Client: Here is the target, a bacterial VOC family protein: MSEQDSGTPTPPPPGAIVWHDLTVPDADGVADFYRAVCGWSSEPVAMDGYNDHAMTRADGEVIGGVCHARGVNADLPPTWLVYVQVADLRASLDEVRARGGEVLREPHSLGSYGEMAVIRDPAGAALALMGPPRDDG

And here is the starting design, an 88-residue minibinder: GKKEKVKEVKISLEDDPKDPNLYRLTAEIFFESGKVVTLVEVIPKSKLSKETIRRKLWKLLIILMMFYGSNADLFDAFMRAAREFLNQ

In silico complex, binder last:
Amino acid sequence: MSEQDSGTPTPPPPGAIVWHDLTVPDADGVADFYRAVCGWSSEPVAMDGYNDHAMTRADGEVIGGVCHARGVNADLPPTWLVYVQVADLRASLDEVRARGGEVLREPHSLGSYGEMAVIRDPAGAALALMGPPRDDG
Amino acid sequence: GKKEKVKEVKISLEDDPKDPNLYRLTAEIFFESGKVVTLVEVIPKSKLSKETIRRKLWKLLIILMMFYGSNADLFDAFMRAAREFLNQ
């Protein structure tokens, strides 16, 4: 590991769960639901004419998002997705296909942040995978 | 679209006002529009280390990615602030 890496944010090891979110048609109403049910608070995240919600514990730490099913998120399944960091996204997707899974959302670049995909396991459970950034061109 | 220009990112570590056993690692994003976004990660004082801070900063970066997409101006501003914070 280079010395320059010690002075920057560091990704967790592959296999870590790094995010959680829920994408639904009415994120405002569903955020209200989870505030009441889980004792969470939320901070609005301003979008183009609407708010998504960063859900927080009572101490203010963000635990996940409750987001509207709009734009690039319109077709995501309405279930809590956990986001797992993987070392090589394309290799992971090959394993998904080989082992009876399904790729619901092909890799989507997030620029310097990396890339992500959404899968379904052989039991039908959805999961998001995140990989390092890739130079596609 | 969602590619607002960022004026400044401030990162700080302070005692939690409600729990004496916690620190709060706070990122404040100031957009040129005047909008301010504040994100917090808590760190038990017993777990404070450079490595713990680096991992929490990564989580803050992931949160920004998930809500602001691939806003390169925000990414660059956050990384500059994070590097400065880690080298203090």

Where do they meet?

Consultant: The binder's first helix lays Ile62, Ile63, Met66 and Phe67 around the target's Trp19. Both binder helices meet the target's proline-rich stretch around Pro9 and its Leu110 and Tyr113 region, while binder strands run past the target's acidic Asp59 and Glu61. All the structures and effects on binding here are computed, not measured.

Client: For the first trial, could M79F+A82I cost the binder some of its grip?

Consultant: No, the predicted grip stays about the same. Both positions, on the second helix, already touch the target's Pro9. The larger side chains keep that contact and Phe79 reaches the target's Tyr113, but the extra bulk brings no clear benefit. The starting design remains the current lead.

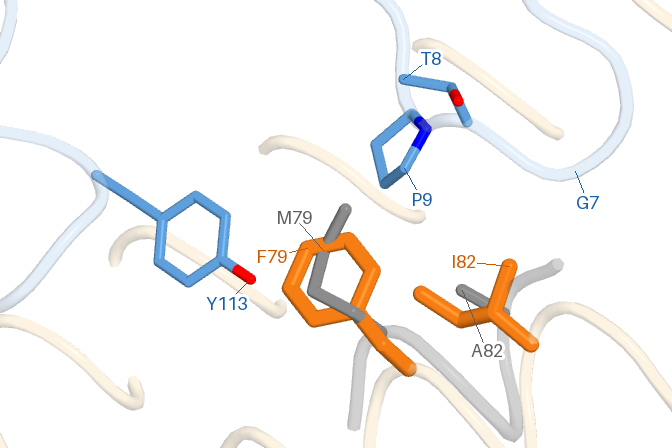
M79F+A82I near target Pro9 and Tyr113, with old side chains gray, new ones orange and target residues blue. Throughout, dashed lines are the polar contacts of just the one model drawn; the description keeps to bonds found in a majority of the models.

Client: Is it a worse binder after L57F+L61Y?

Consultant: Yes, it is predicted to bind worse, so both mutations are dropped. These first-helix positions keep their respective contacts with target Pro9 and Tyr113, and Tyr61 also reaches Pro9. However, the binder's Ala82 loses Pro9 and its Phe75 loses target Ser112. The two rings may crowd the second helix.

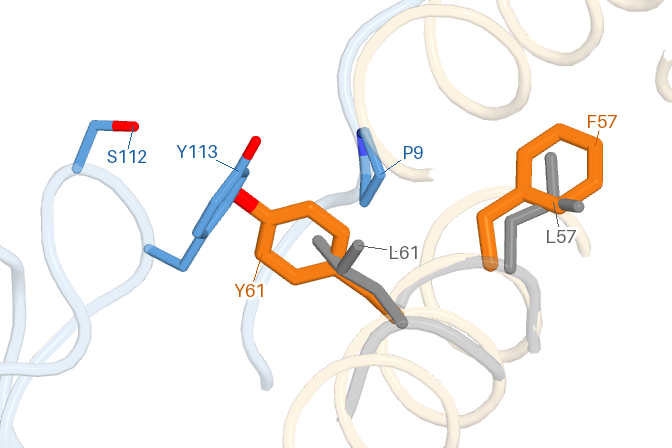
L57F+L61Y with target Pro9, Ser112 and Tyr113.

Client: Should I expect A72H to keep, gain or lose binding?

Consultant: It is likely to gain. Ala72, on the second helix, has no lasting contact with the target. Histidine lies against target Ser109, Leu110 and Gly111 and hydrogen-bonds to the backbone of Ser109 and Gly111. A polar ring seems well suited to this exposed backbone, which alanine cannot reach. This becomes the current lead.

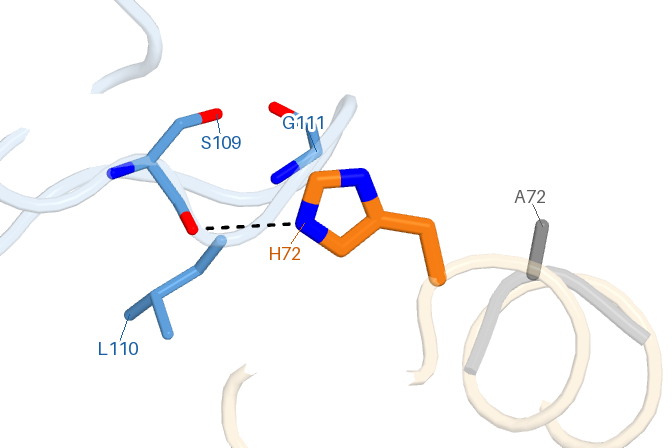
A72H beside target Ser109, Leu110 and Gly111.

Client: Could E4L loosen the grip?

Consultant: No, the modelled grip tightens. Glu4, in a loop near the binder's N-terminus, makes no stable contact, whereas leucine settles against target Ala46 and Met47. The binder's Val37 also gains target Val45 and Ala46. A hydrophobic side chain plausibly suits this greasy patch better than a charge does. E4L joins A72H in the current lead.

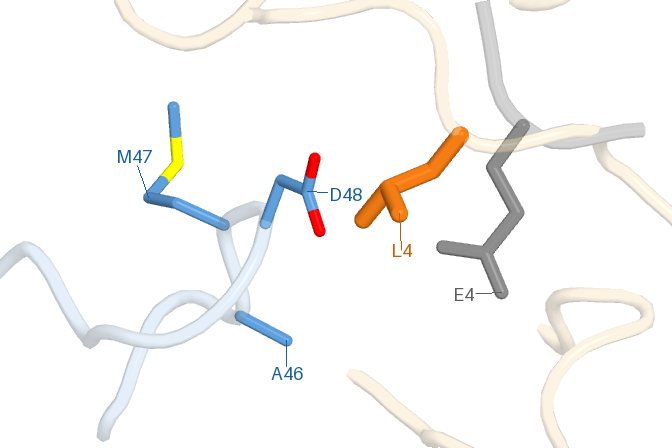
E4L with target Ala46, Met47 and Asp48.

Client: Does L4I bind worse than the current lead?

Consultant: Yes, far worse in the prediction. Isoleucine loses target Met47 and only grazes Ala46, which the binder's Val37 also loses. It is as hydrophobic as leucine but branches closer to the backbone, so shape probably matters here, though the drop is large for these few changes. Leu4 stays.

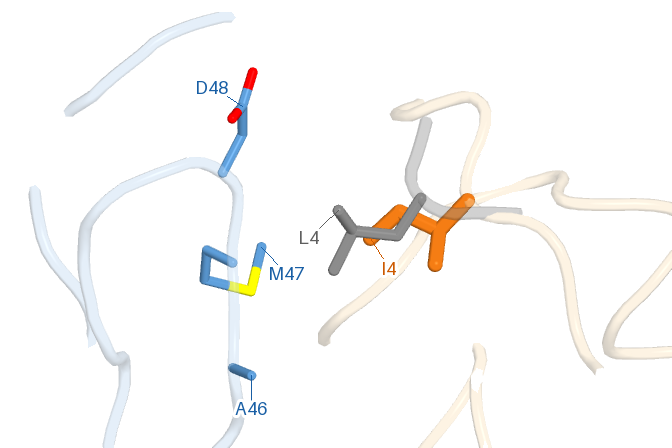
L4I with target Ala46, Met47 and Asp48.

Client: Is G1S+Y68W expected to keep, gain or lose binding?

Consultant: It is likely to lose. Position 1 stays clear of the target either way. Tyr68, in the loop between the binder's helices, touches target Val45 and Met47 and hydrogen-bonds to the Ala46 backbone. Tryptophan keeps only Val45, and the binder's Leu4 and Val37 lose contacts on the same patch. The larger ring may disturb that cluster. Neither mutation is kept.

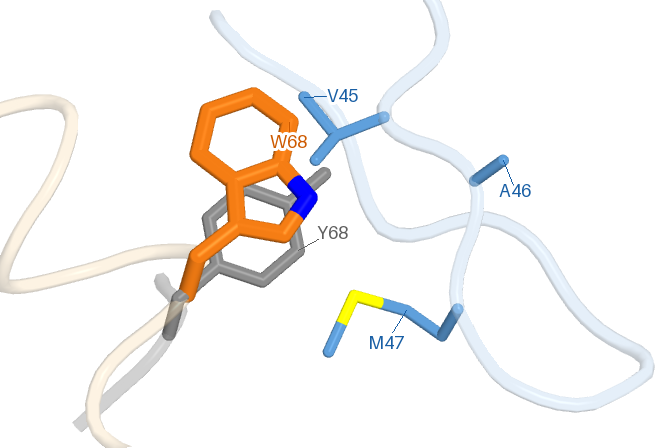
Y68W with target Val45, Ala46 and Met47.

Client: Could Y68W+S70D weaken the hold?

Consultant: Yes, the predicted hold loosens. Here Trp68 retains the tyrosine's contacts, and Asp70, in the same loop, hydrogen-bonds to target His108, which serine only brushes. The binder's Arg54 shifts its contacts, but nothing clearly explains the loss. Tryptophan is suspect because both pairs share it, although it is never tested alone. The current lead stands.

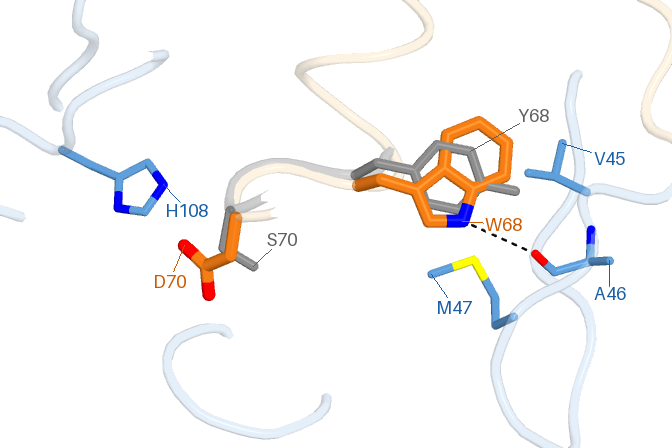
Y68W+S70D with target Val45, Ala46, Met47 and His108.

Client: Is the binder worse after D16H+E41K?

Consultant: No, it is predicted to bind better. The binder's loop residue Asp16 sits near target Asp59, and its strand residue Glu41 lies against target Glu61, pairing acid with acid. His16 now contacts Asp59 and hydrogen-bonds to its backbone. Lys41 forms a salt bridge with Glu61, which the binder's Lys59 gives up, and hydrogen-bonds to the target's Val62 backbone. Relief of repulsion is a likely reason, though the credit cannot be divided. Both enter the current lead.

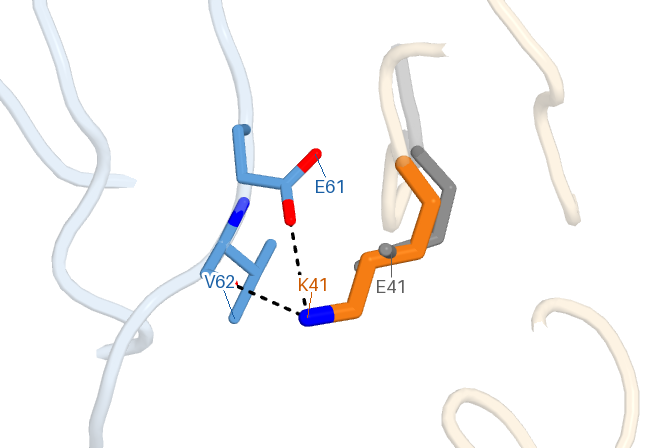
E41K with target Glu61 and Val62.

Client: What about N87D: keep, gain or lose?

Consultant: It is likely to keep its binding. Asn87, at the end of the second helix, hydrogen-bonds to the target's Gly7 backbone. Aspartate lacks the side-chain donor and scarcely reaches Gly7, suggesting that this peripheral bond contributes little. The current lead is unchanged.

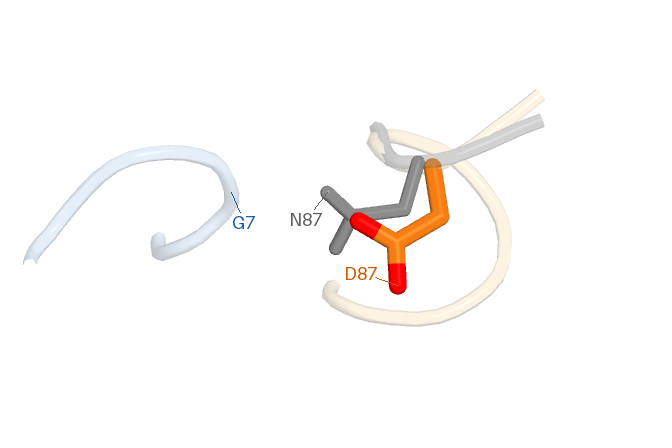
N87D near target Gly7.

Client: Could R83V+N87L cost some grip?

Consultant: No, the computed grip is much as before. On the second helix, Val83 still touches target Thr8 but lacks the arginine's hydrogen bond, and Leu87 leaves target Gly7 altogether. These polar links look dispensable, but with no gain the pair is set aside.

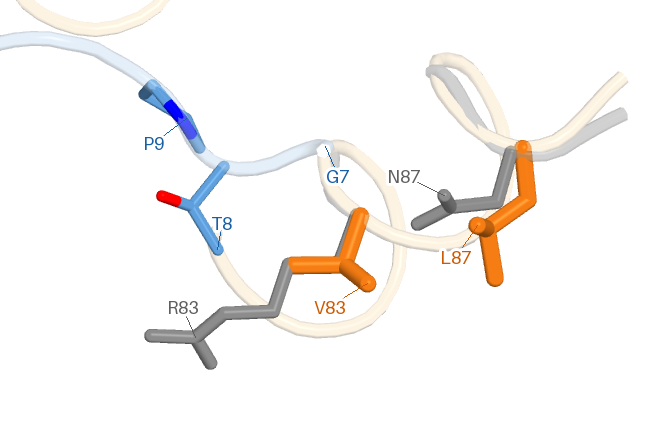
R83V+N87L with target Gly7, Thr8 and Pro9.

Client: Does R54A make a worse binder?

Consultant: No, it is predicted to bind about the same. Arg54, on the first helix, hydrogen-bonds to the backbone of target Asp5, Ser6 and Thr8. Alanine keeps only a backbone-to-backbone bond with target Thr10. That end of the target may be flexible enough that bonds to it earn little. Arg54 stays in the current lead.

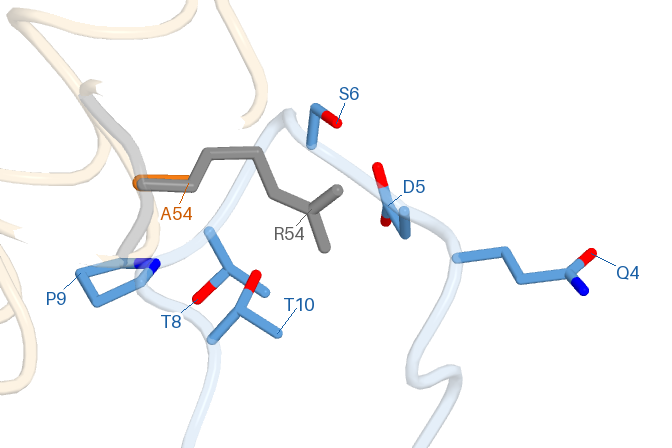
R54A with target Asp5, Ser6, Thr8 and Thr10.

Client: Would I62V be expected to keep, gain or lose binding?

Consultant: It is likely to keep it. The binder's Ile62, on the first helix, touches target Val18, Trp19 and Met130. The shorter valine loses Val18 but holds the other two, which appears to be enough. It is not carried forward.

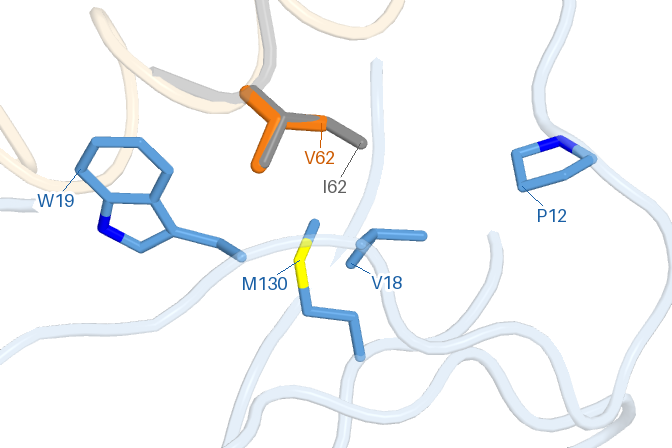
I62V with target Val18, Trp19 and Met130.

Client: Could F67D loosen the binder's hold?

Consultant: Yes, the modelled hold weakens. Phe67, at the end of the first helix, fills a pocket lined by target Trp19, Val45, Asp52, His53, Ala54, Gly65 and Cys67. Aspartate reaches only Val45. It presumably leaves the pocket unfilled and puts a charge where a nonpolar ring fits. Phe67 stays.

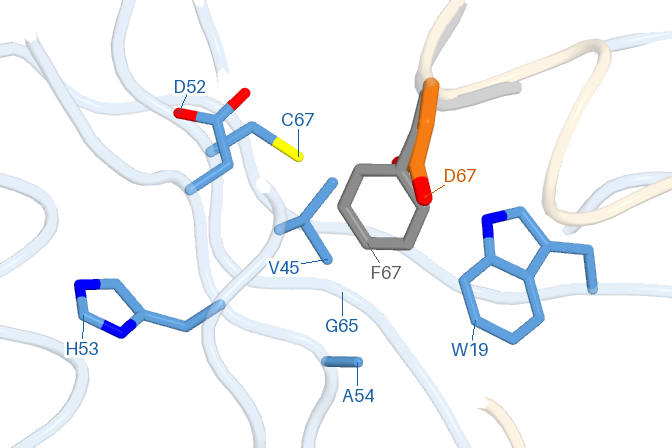
F67D with target Trp19, Val45, Asp52, His53, Ala54, Gly65 and Cys67.

Client: Is K2Q worse than the current lead?

Consultant: No, predicted binding is about the same. Near the binder's N-terminus, lysine and glutamine alike only skim target Asp48, so there seems to be no firm charge pair to lose. The current lead keeps Lys2.

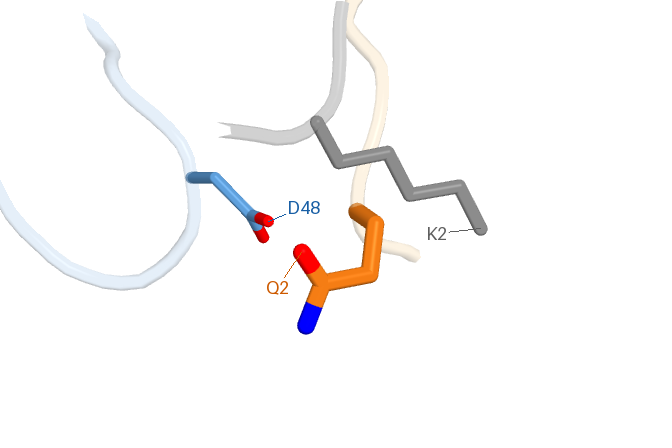
K2Q near target Asp48, with the old binder laid onto the new pose.

Client: Is L39F+M65T likely to keep, gain or lose binding?

Consultant: It is likely to lose. Phe39, on a binder strand, adds target Val45 and Ala54 to the leucine's contact with target Val62. Thr65, on the first helix, still meets target Leu110 and Tyr113. Yet the binder's Gly69 and His72 lose hydrogen bonds to target His108 and Ser109. Either the larger ring or the shorter, polar threonine could be unsettling the fit. Both are dropped.

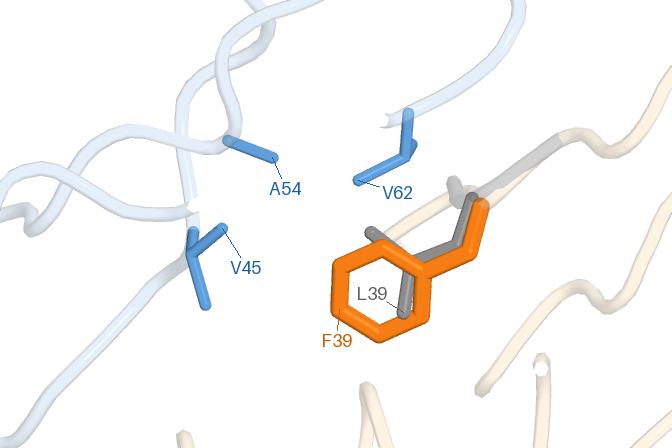
L39F with target Val45, Ala54 and Val62.

Client: Could L86M reduce the grip?

Consultant: No, the predicted grip holds about steady. Leu86, late in the second helix, touches target Gly7, Thr8 and Pro9, while methionine keeps only Gly7. This edge again seems tolerant, and the current lead is unchanged.

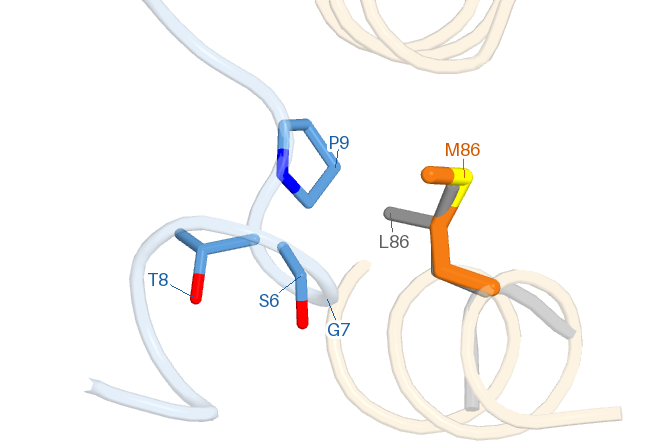
L86M with target Gly7, Thr8 and Pro9.

Client: Does the binder fare worse after L22M?

Consultant: No, it is expected to bind about as well. Leu22, on a binder strand, only just reaches target Asp59, and methionine makes no lasting contact, so little seems at stake. Leu22 stays.

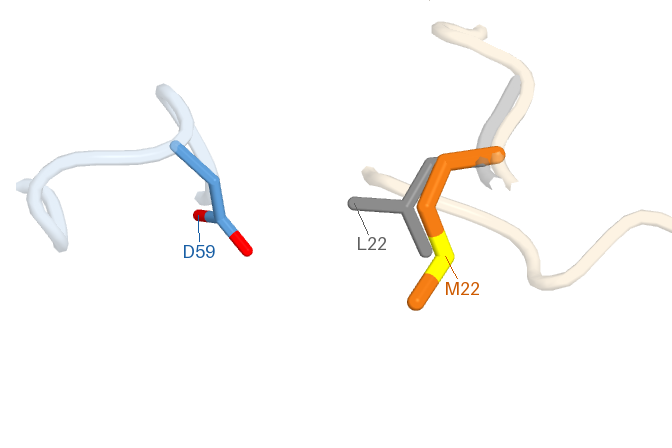
L22M near target Asp59.

Client: Should F75H+A82K keep, gain or lose binding?

Consultant: It is likely to lose. On the second helix, Phe75 touches target Leu110 and Tyr113, and Ala82 touches target Pro9. His75 keeps only Tyr113, while Lys82 leaves Pro9 and merely brushes target Asp5. Both put polar groups at nonpolar contacts, so either could be responsible. Neither is kept.

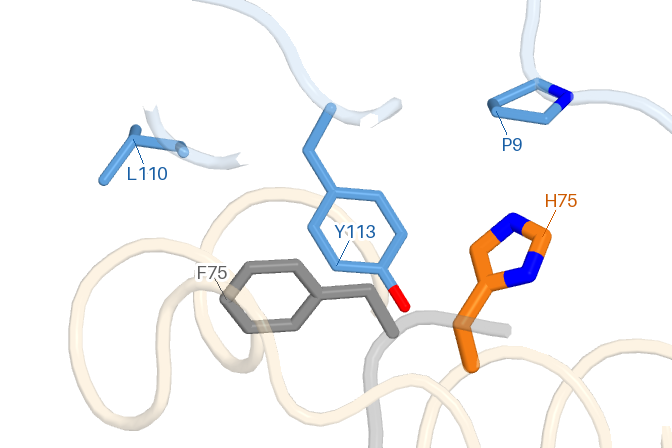
F75H with target Pro9, Leu110 and Tyr113.

Client: Could M79Y cost the binder any grip?

Consultant: No, the computed grip is about the same. Tyrosine keeps the methionine's contacts with target Pro9 and Tyr113 and adds Thr8, while the binder's Arg83 loses its hydrogen bond to Thr8. As with Phe79 earlier, a ring fits without clear benefit, and Met79 stays.

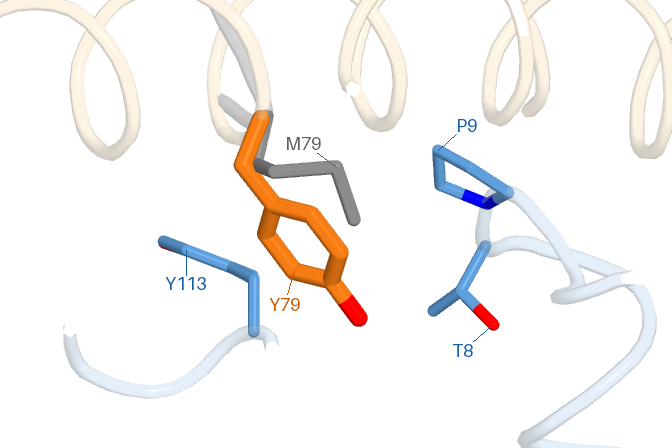
M79Y with target Thr8, Pro9 and Tyr113.

Client: Which design is best overall?

Consultant: The one carrying E4L+D16H+E41K+A72H. It is predicted to bind far better than the starting design, with a confidently modelled interface. Its sequence is: GKKLKVKEVKISLEDHPKDPNLYRLTAEIFFESGKVVTLVKVIPKSKLSKETIRRKLWKLLIILMMFYGSNHDLFDAFMRAAREFLNQ

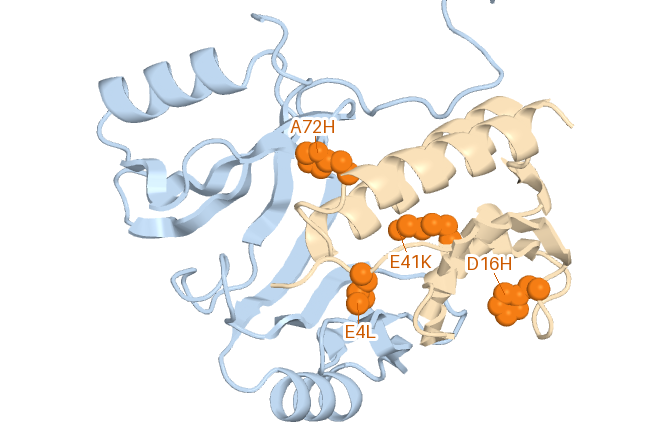
The final complex, with the target pale blue, the binder pale orange and side chains that differ from the start as orange spheres.

Client: So what does this target want from a binder?

Consultant: The predictions favor a hydrophobic center around the target's Trp19, with binder Phe67 filling the pocket beside Ile62, Ile63 and Met66; valine also serves at 62. They favor binder Leu4 and Tyr68 on the target's Val45 to Met47 patch, and nonpolar Met65 and Phe75 against its Leu110 and Tyr113.

Around that center, they favor binder His72 bonding to the backbone of target Ser109 and Gly111, and His16 together with Lys41 in place of acids facing target Asp59 and Glu61. Binder positions 54, 79, 83, 86 and 87, along the target's N-terminal stretch, tolerate the changes tried, as do 2 and 22.

They argue against aspartate at binder position 67 and especially isoleucine at 4. On the evidence of paired mutations only, they also discourage tryptophan at 68, rings at both 57 and 61, Phe39 with Thr65, and polar residues at both 75 and 82.